The target is biogenesis of lysosome-related organelles complex 1 subunit 7 from Heteroscleromorpha, possibly just one domain of it. Its site runs along two helices and the loop between them, a strip of hydrophobic side chains bordered by polar and charged ones.

Target sequence: MASSLEEESVSGPEMASTEEEENVLSIGLLGVLGPAVKQIDTKVGQVRDSQNELKGQIDKLAQELRQLSDKQRVPIDLDTYIKKLAISKRRILLVNDILQNVHERMDKLQKNITKETLRQRSAIEACQ

The starting design is a 63-residue minibinder with two helices: GFSPEEYAAIQQKFDEAFEKAIDALEETVLSSLDGDDDDDVDGAFERALDALDAFRAVLKSLS

Predicted complex (target, then binder):
Amino acid sequence: MASSLEEESVSGPEMASTEEEENVLSIGLLGVLGPAVKQIDTKVGQVRDSQNELKGQIDKLAQELRQLSDKQRVPIDLDTYIKKLAISKRRILLVNDILQNVHERMDKLQKNITKETLRQRSAIEACQ
Amino acid sequence: GFSPEEYAAIQQKFDEAFEKAIDALEETVLSSLDGDDDDDVDGAFERALDALDAFRAVLKSLS
Repeated sequence: MASSLEEESVSGPEMASTEEEENVLSIGLLGVLGPAVKQIDTKVGQVRDSQNELKGQIDKLAQELRQLSDKQRVPIDLDTYIKKLAISKRRILLVNDILQNVHERMDKLQKNITKETLRQRSAIEACQ
Repeated sequence: GFSPEEYAAIQQKFDEAFEKAIDALEETVLSSLDGDDDDDVDGAFERALDALDAFRAVLKSLS
């Protein structure tokens, strides 16, 4: 009676415990890595949003300078400032391109983490 | 019209304010690529917005 239950316990728990420990470590590592990747991608998105705000302000200022220059509202050559703003905007756009590439890499990495997590779950279920 | 002396003084004031704005924008680029200090990135963006507003204020002083 009790011996039959112990027979089930001896075989199942030891195999499940050893494989479960390996799977727990793998899931634990994926559980730490996934949130860290998402946190980095969130920060990348926040920096991109701030860069887009700066681009908007640069565009607005350049438009104001062109309007003043066209109407001769100020006694200064404003074309030099407009050109320098365009150079700065180009640098900001280059940063945005780099950050987009980082986002695409983080997105791919997060999808791979999700796939590996599901693979580990499927491996556990196959042993049951 | 402005005299040549007034024009030079106005242009120098514009150049000084504008170069501060350009320097602050460059700082945001460098800070955005540096992963060591997130507070420096936020600070760099705030300084850039403030420098652009300071330059805009110089423009308004002439209009």

All structures and outcomes here are computed, so any effect on binding is a model's prediction and not a measurement. Each trial makes replacements in the current lead, initially the starting design, and is judged against it.

Trial 1 replaces F with L at position 55 and L with F at position 59, both in the binder's second helix. F55 sits against target L61, L65 and Y81, and L59 against L65 and L68. The variant underperforms in silico. It has no reliable pose, but the swap preserves composition, which suggests that this hydrophobic patch cares where the bulk sits.

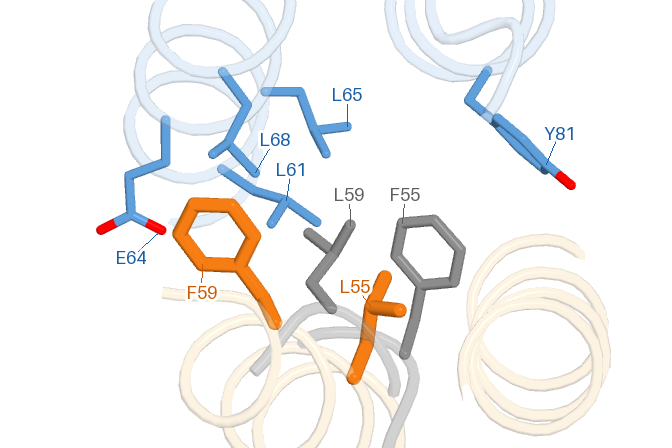
F to L at position 55 and L to F at position 59 near target L61, L65, L68 and Y81, with old side chains gray, new ones orange and target residues blue. Only one of the repeated predictions is pictured each time, with dashes for its possible hydrogen bonds; the text follows the consensus of the predictions, so the two can differ.

Trial 2 changes F to V at position 45, where the second-helix ring covers target V47, S50, Q51 and L54. In silico the two designs are about level, and the current lead stays. Valine reaches only S50 and L54, so the ring's wider coverage appears dispensable.

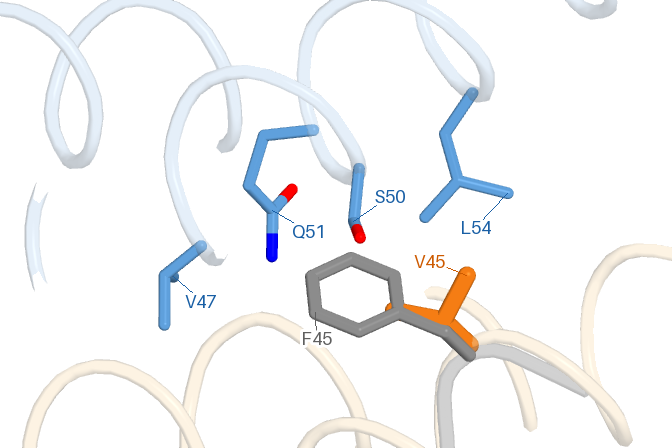
F to V at position 45, with target V47, S50, Q51 and L54.

Trial 3 pairs E to Q at position 19 with F to M at position 45. E19, in the first helix, forms a salt bridge with target K84, while F45 covers the patch from V47 to L54. This combination underperforms in silico, and its placement is uncertain. Losing the charge pair could be the cost, as could a flexible methionine in place of a rigid ring.

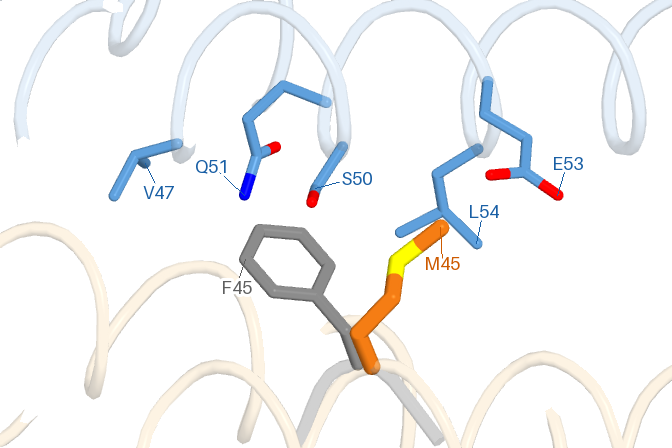
F to M at position 45, with target V47, S50, Q51, E53 and L54.

In trial 4, F to Y at position 18 accompanies the same F to M at position 45. The first helix's F18 nestles among target Y81, K84 and L85. The result underperforms in silico and yields no dependable complex. A hydroxyl may be awkward to bury there, although the methionine, shared with the previous trial, is also a suspect.

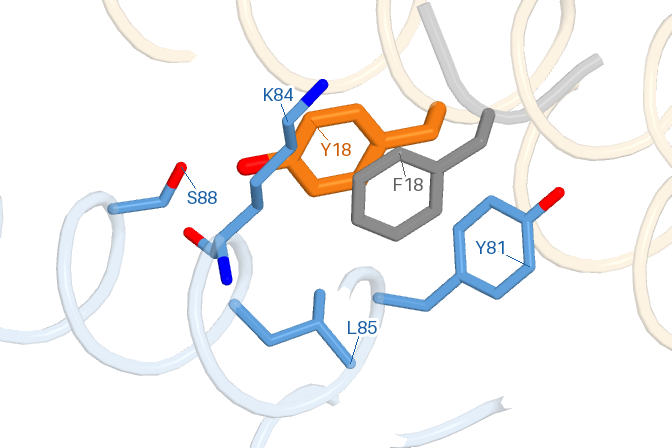
F to Y at position 18, laid onto the earlier design's pose, with target Y81, K84, L85 and S88.

Trial 5 makes two replacements, F to M at position 2 and R to V at position 56. F2 lies in a loop without lasting target contact, whereas R56 forms a salt bridge with target E64. The design underperforms in silico by a wide margin. No pose can be trusted, but position 56 seems the likelier cause, since valine cannot pair with glutamate and is a poor helix former.

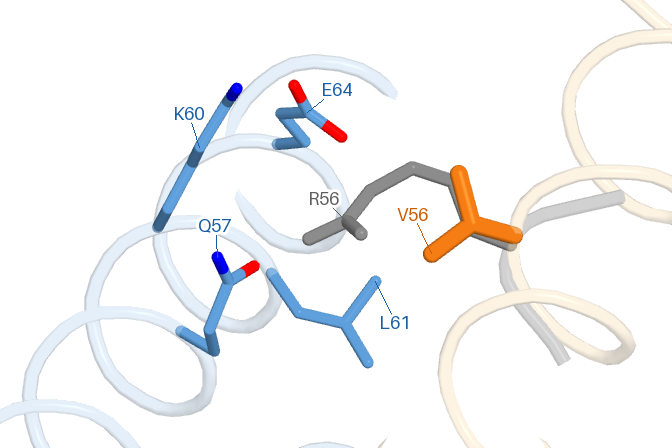
R to V at position 56, with target Q57, K60, L61 and E64.

Trial 6 changes K to H at position 60, a second-helix residue with no consistent target contact. It outperforms the starting design in silico and becomes the current lead. The histidine only grazes target E64, too little to explain the gain.

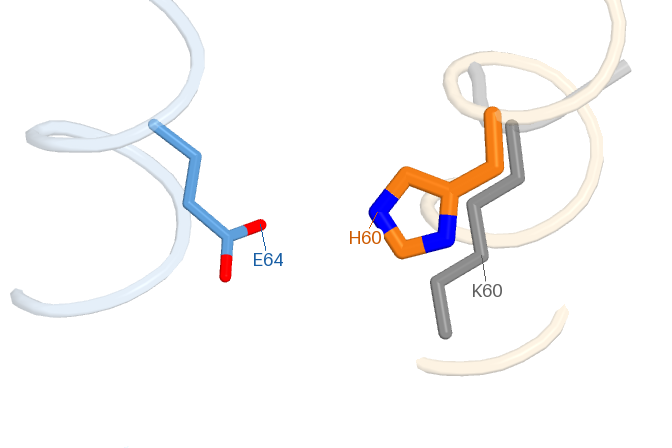
K to H at position 60, with target E64.

Trial 7 changes T to V at position 28, where the first helix leans on target L54. In silico, the variant underperforms. Valine still touches L54, so the contacts offer no explanation. Trading a hydroxyl for a methyl group does not necessarily help, even beside a leucine.

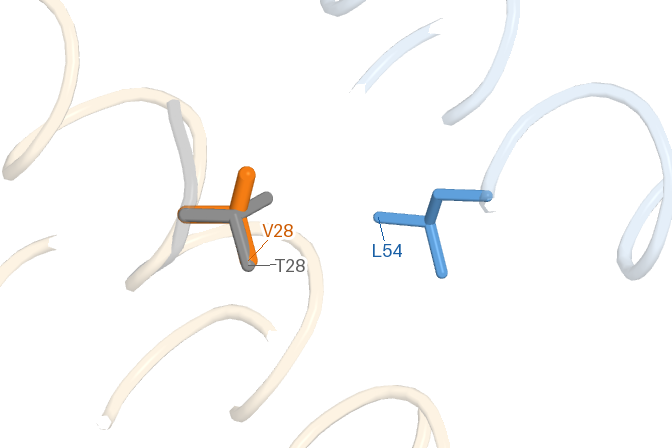
T to V at position 28, with target L54.

Trial 8 combines L to D at position 33 with L to A at position 62. L33, late in the first helix, rests on target V95 and I98, and L62, late in the second, brushes V74. Together they outperform the current lead in silico, and both are carried forward. D33 makes no lasting contact, and A62 lightly touches target R73 and P75. Elsewhere, binder R56 gains packing against target E64, and L59 against L78. The smaller alanine may let this end settle closer, though neither replacement is tested alone.

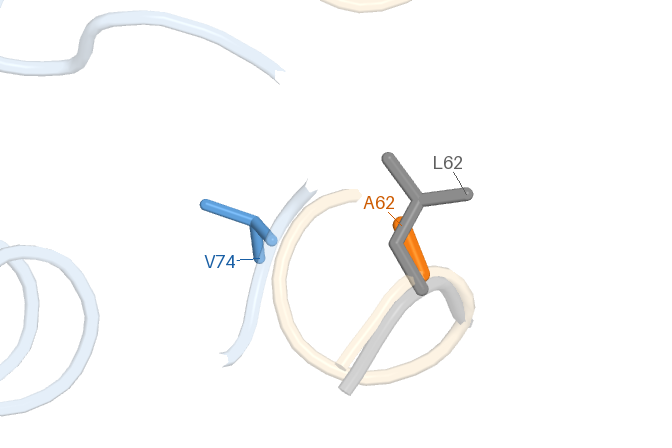
L to A at position 62, with target V74.

Trial 9 changes D to L at position 15, a first-helix residue hydrogen bonded to target Y81. This single replacement underperforms heavily in silico and leaves no credible pose. Leucine's side chain cannot accept a hydrogen bond, so the likely lesson is that the tyrosine's hydroxyl needs a polar partner here.

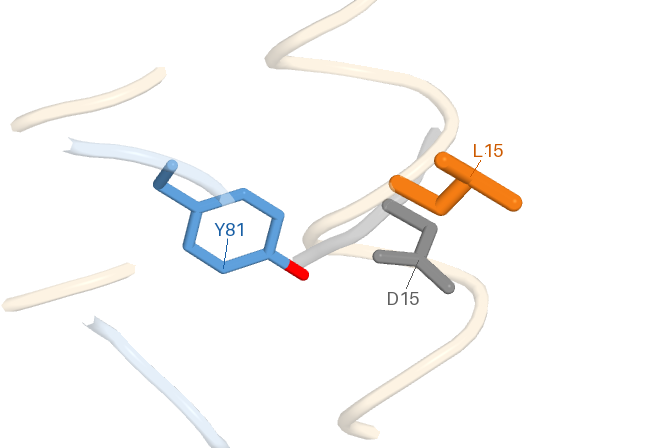
D to L at position 15, with target Y81.

Trial 10 brings F to N at position 18 and F to Y at position 45. The old rings contact target Y81, K84 and L85, and V47, S50, Q51 and L54, respectively. The pair greatly underperforms in silico, with no secure placement on the target. Both replacements add polarity at packing positions. Asparagine also gives up much of the nonpolar surface at 18, plausibly the greater loss.

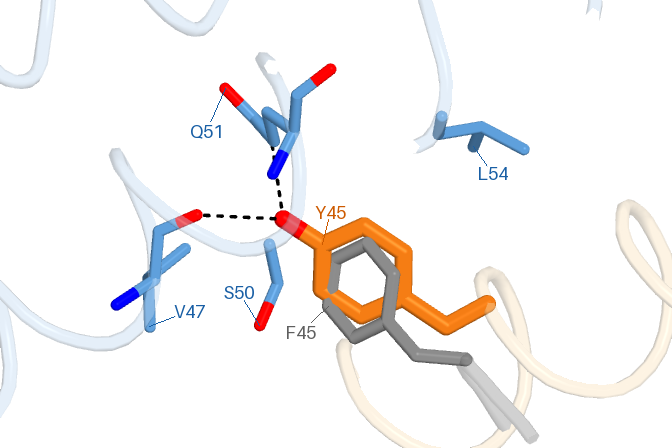
F to Y at position 45, with target V47, S50, Q51 and L54.

Trial 11 changes Y to V at position 7, where the first helix meets P75 and I76 of the target's loop. The variant roughly matches the current lead in silico and is not kept. Valine retains only P75, suggesting that a large ring is optional here.

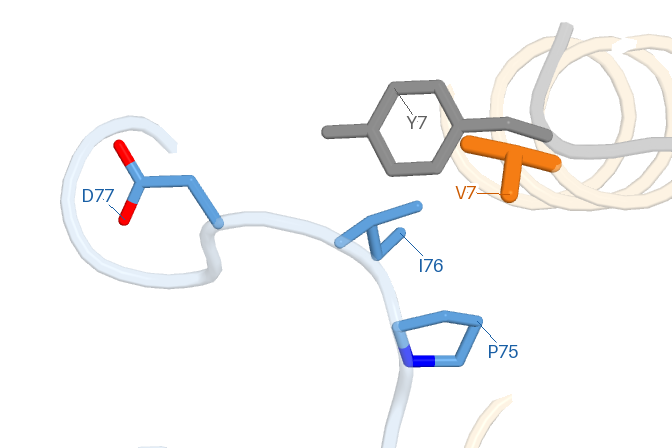
Y to V at position 7, with target P75, I76 and D77.

Trial 12 joins F to L at position 14 with D to E at position 33. F14, in the first helix, touches target I76, L78 and Y81, while D33 has no regular partner. The new design outperforms in silico and takes over as the current lead. L14 contacts only Y81, and E33 remains free of the target. Binder Y7 now reaches target V74, and Q11 packs against D77 and hydrogen bonds to its backbone. Meanwhile binder F2 and I10 lose P75, and L59 loses L78. Less bulk at 14 may let the loop reseat, but glutamate's greater helix propensity could also contribute.

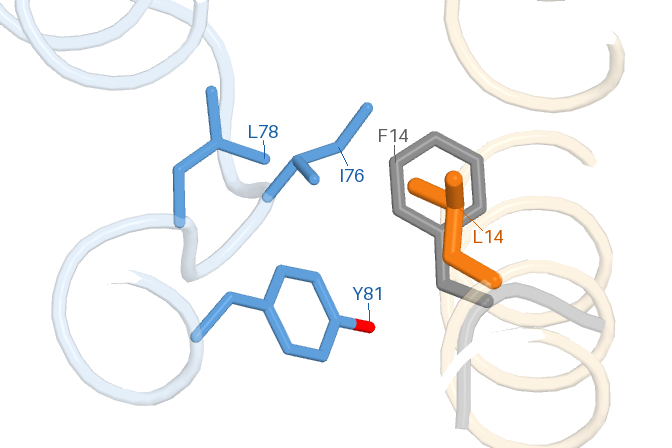
F to L at position 14, with target I76, L78 and Y81.

Trial 13 changes I to L at position 10 and L to M at position 59. I10 just skims target I76, and L59 lies against L65 and L68. The in silico comparison has this variant underperforming. Yet L10 packs more fully on I76, and M59 adds target L61 to its partners. The contacts do not account for the loss, though methionine's flexibility may carry a cost.

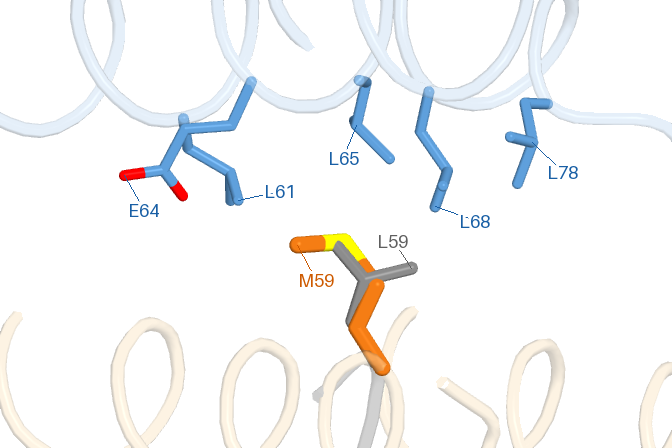
L to M at position 59, with target L61, E64, L65, L68 and L78.

Trial 14 combines Y to T at position 7 with R to Q at position 56. Y7 spans target V74, P75 and I76, and R56 holds its salt bridge to E64. These replacements underperform in silico. T7 keeps only P75, while Q56 touches target L61 and hydrogen bonds to E64. Binder F2 gains V74, and L59 and H60 engage E64, but Q11 loses packing on I76 and D77. Neutral hydrogen bonds may be a poor substitute for the charge pair, although the altered loop contacts could matter too.

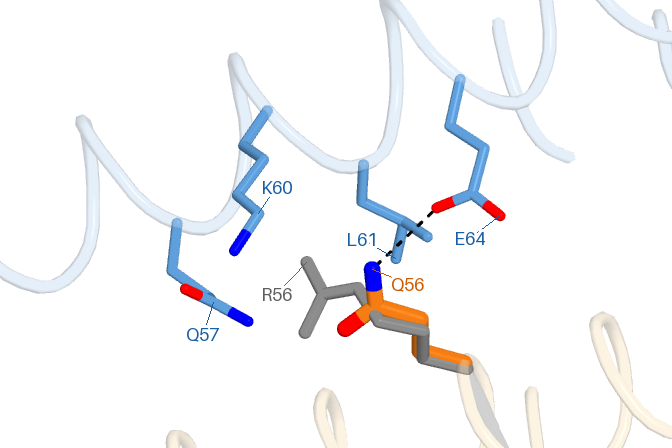
R to Q at position 56, with target Q57, K60, L61 and E64.

Trial 15 makes L to Y at position 25 and F to H at position 55. The first helix's L25 fits among target L54, I58 and S88, and F55 among L61, L65 and Y81. In silico the design underperforms severely, and no convincing pose emerges. Tyrosine may crowd the space between the target's helices, and histidine is probably too polar for its hydrophobic surroundings.

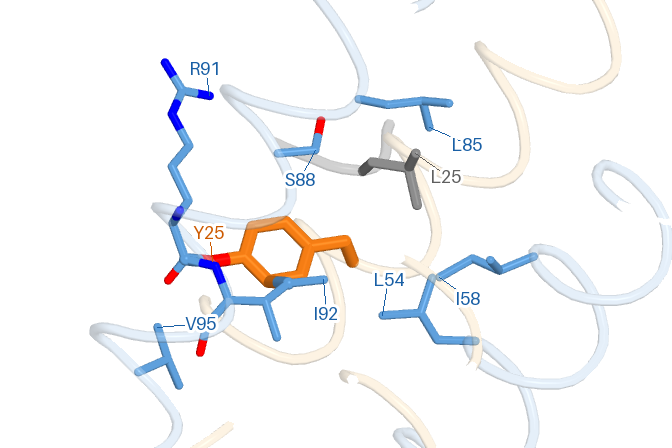
L to Y at position 25, with target L54, I58, L85, S88, R91, I92 and V95.

Trial 16 changes I to F at position 22 and D to S at position 38. I22, in the first helix, rests on target K84, and D38, in the second, forms a salt bridge with K43. Performance in silico is essentially unchanged, so the current lead stands. F22 still meets K84, and S38 touches K43 without a charge pair. Both positions seem tolerant, unless their effects cancel.

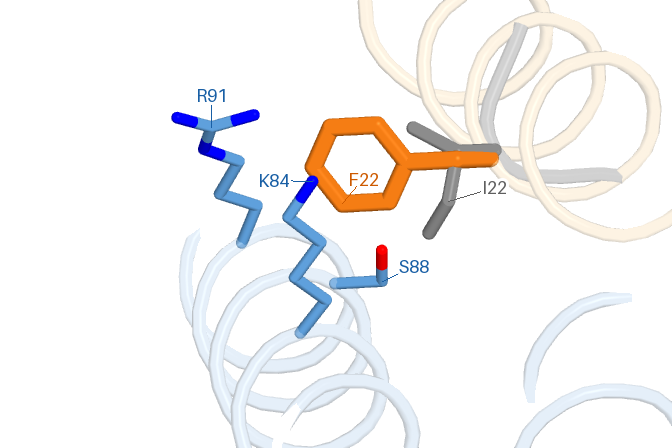
I to F at position 22, with target K84, S88 and R91.

Trial 17 changes E to Q at position 26, a first-helix residue that now only glances off target R91. The variant comes out about even in silico and is not adopted. Q26 hydrogen bonds to R91, while binder Q11 loses its packing on target D77. A negative charge appears unnecessary here.

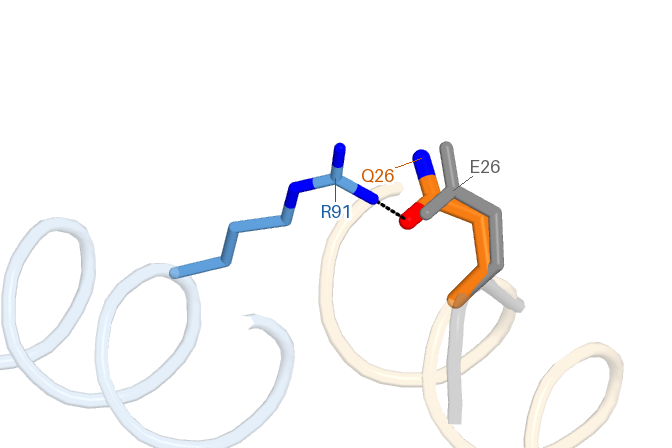
E to Q at position 26, with target R91.

Trial 18 pairs A to F at position 48 with L to W at position 49, in the second helix. Both old residues touch target L54, and L49 also reaches Q57. The variant underperforms in silico by a large margin. F48 keeps L54, but W49 retains only Q57. Binder F45 and L52 gain target E53 and L61, respectively, while in the first helix Q11 loses I76, I22 loses K84 and L25 loses S88. The added bulk probably levers that helix out of position.

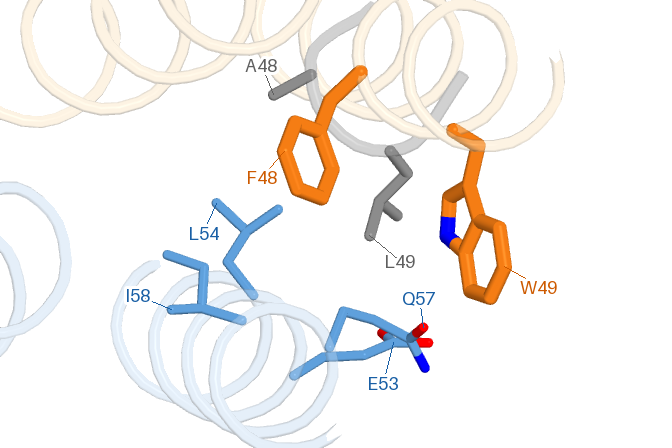
A to F at position 48 and L to W at position 49, with target E53, L54, Q57 and I58.

The best design overall comes from trial 12 and carries L14, E33, H60 and A62. It far outperforms the starting design in silico, with a confidently predicted interface.

Final sequence: GFSPEEYAAIQQKLDEAFEKAIDALEETVLSSEDGDDDDDVDGAFERALDALDAFRAVLHSAS

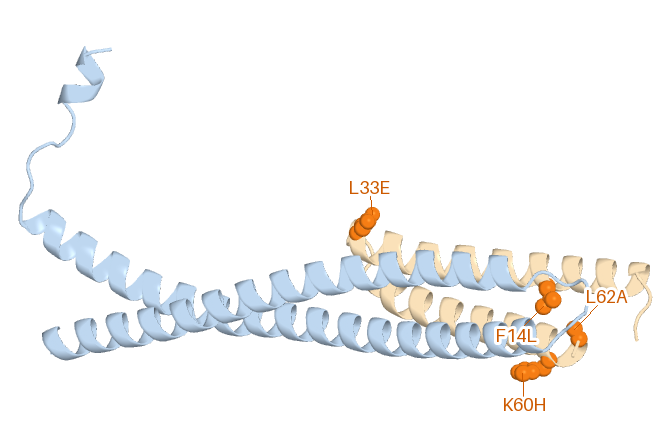
The whole final complex, with the target pale blue, the binder pale orange and side chains that differ from the start as orange spheres.

The predictions favor a hydrophobic core of well-matched sizes: binder F18 against target Y81, K84 and L85, L25 against L54 and I58, A48 and L49 against L54, and F55 and L59 along L61, L65 and L68. Designs that enlarge positions 25, 48 and 49, or add polarity at 18 and 55, fare worse, though all that evidence comes from paired replacements.

Among polar contacts, the clearest predicted requirement is a hydrogen bond partner for target Y81, supplied by binder D15. R56 opposite target E64 also looks worth keeping, as does Q11 against the backbone of D77. Threonine is preferred to valine at binder position 28, and histidine to lysine at 60. Leucine at 14 and alanine at 62 are favored in combination with an acidic residue at 33, while positions 7 and 45 each tolerate valine and 26 tolerates glutamine. The main things to avoid are a hydrophobic replacement for D15 and large rings crowded around target L54.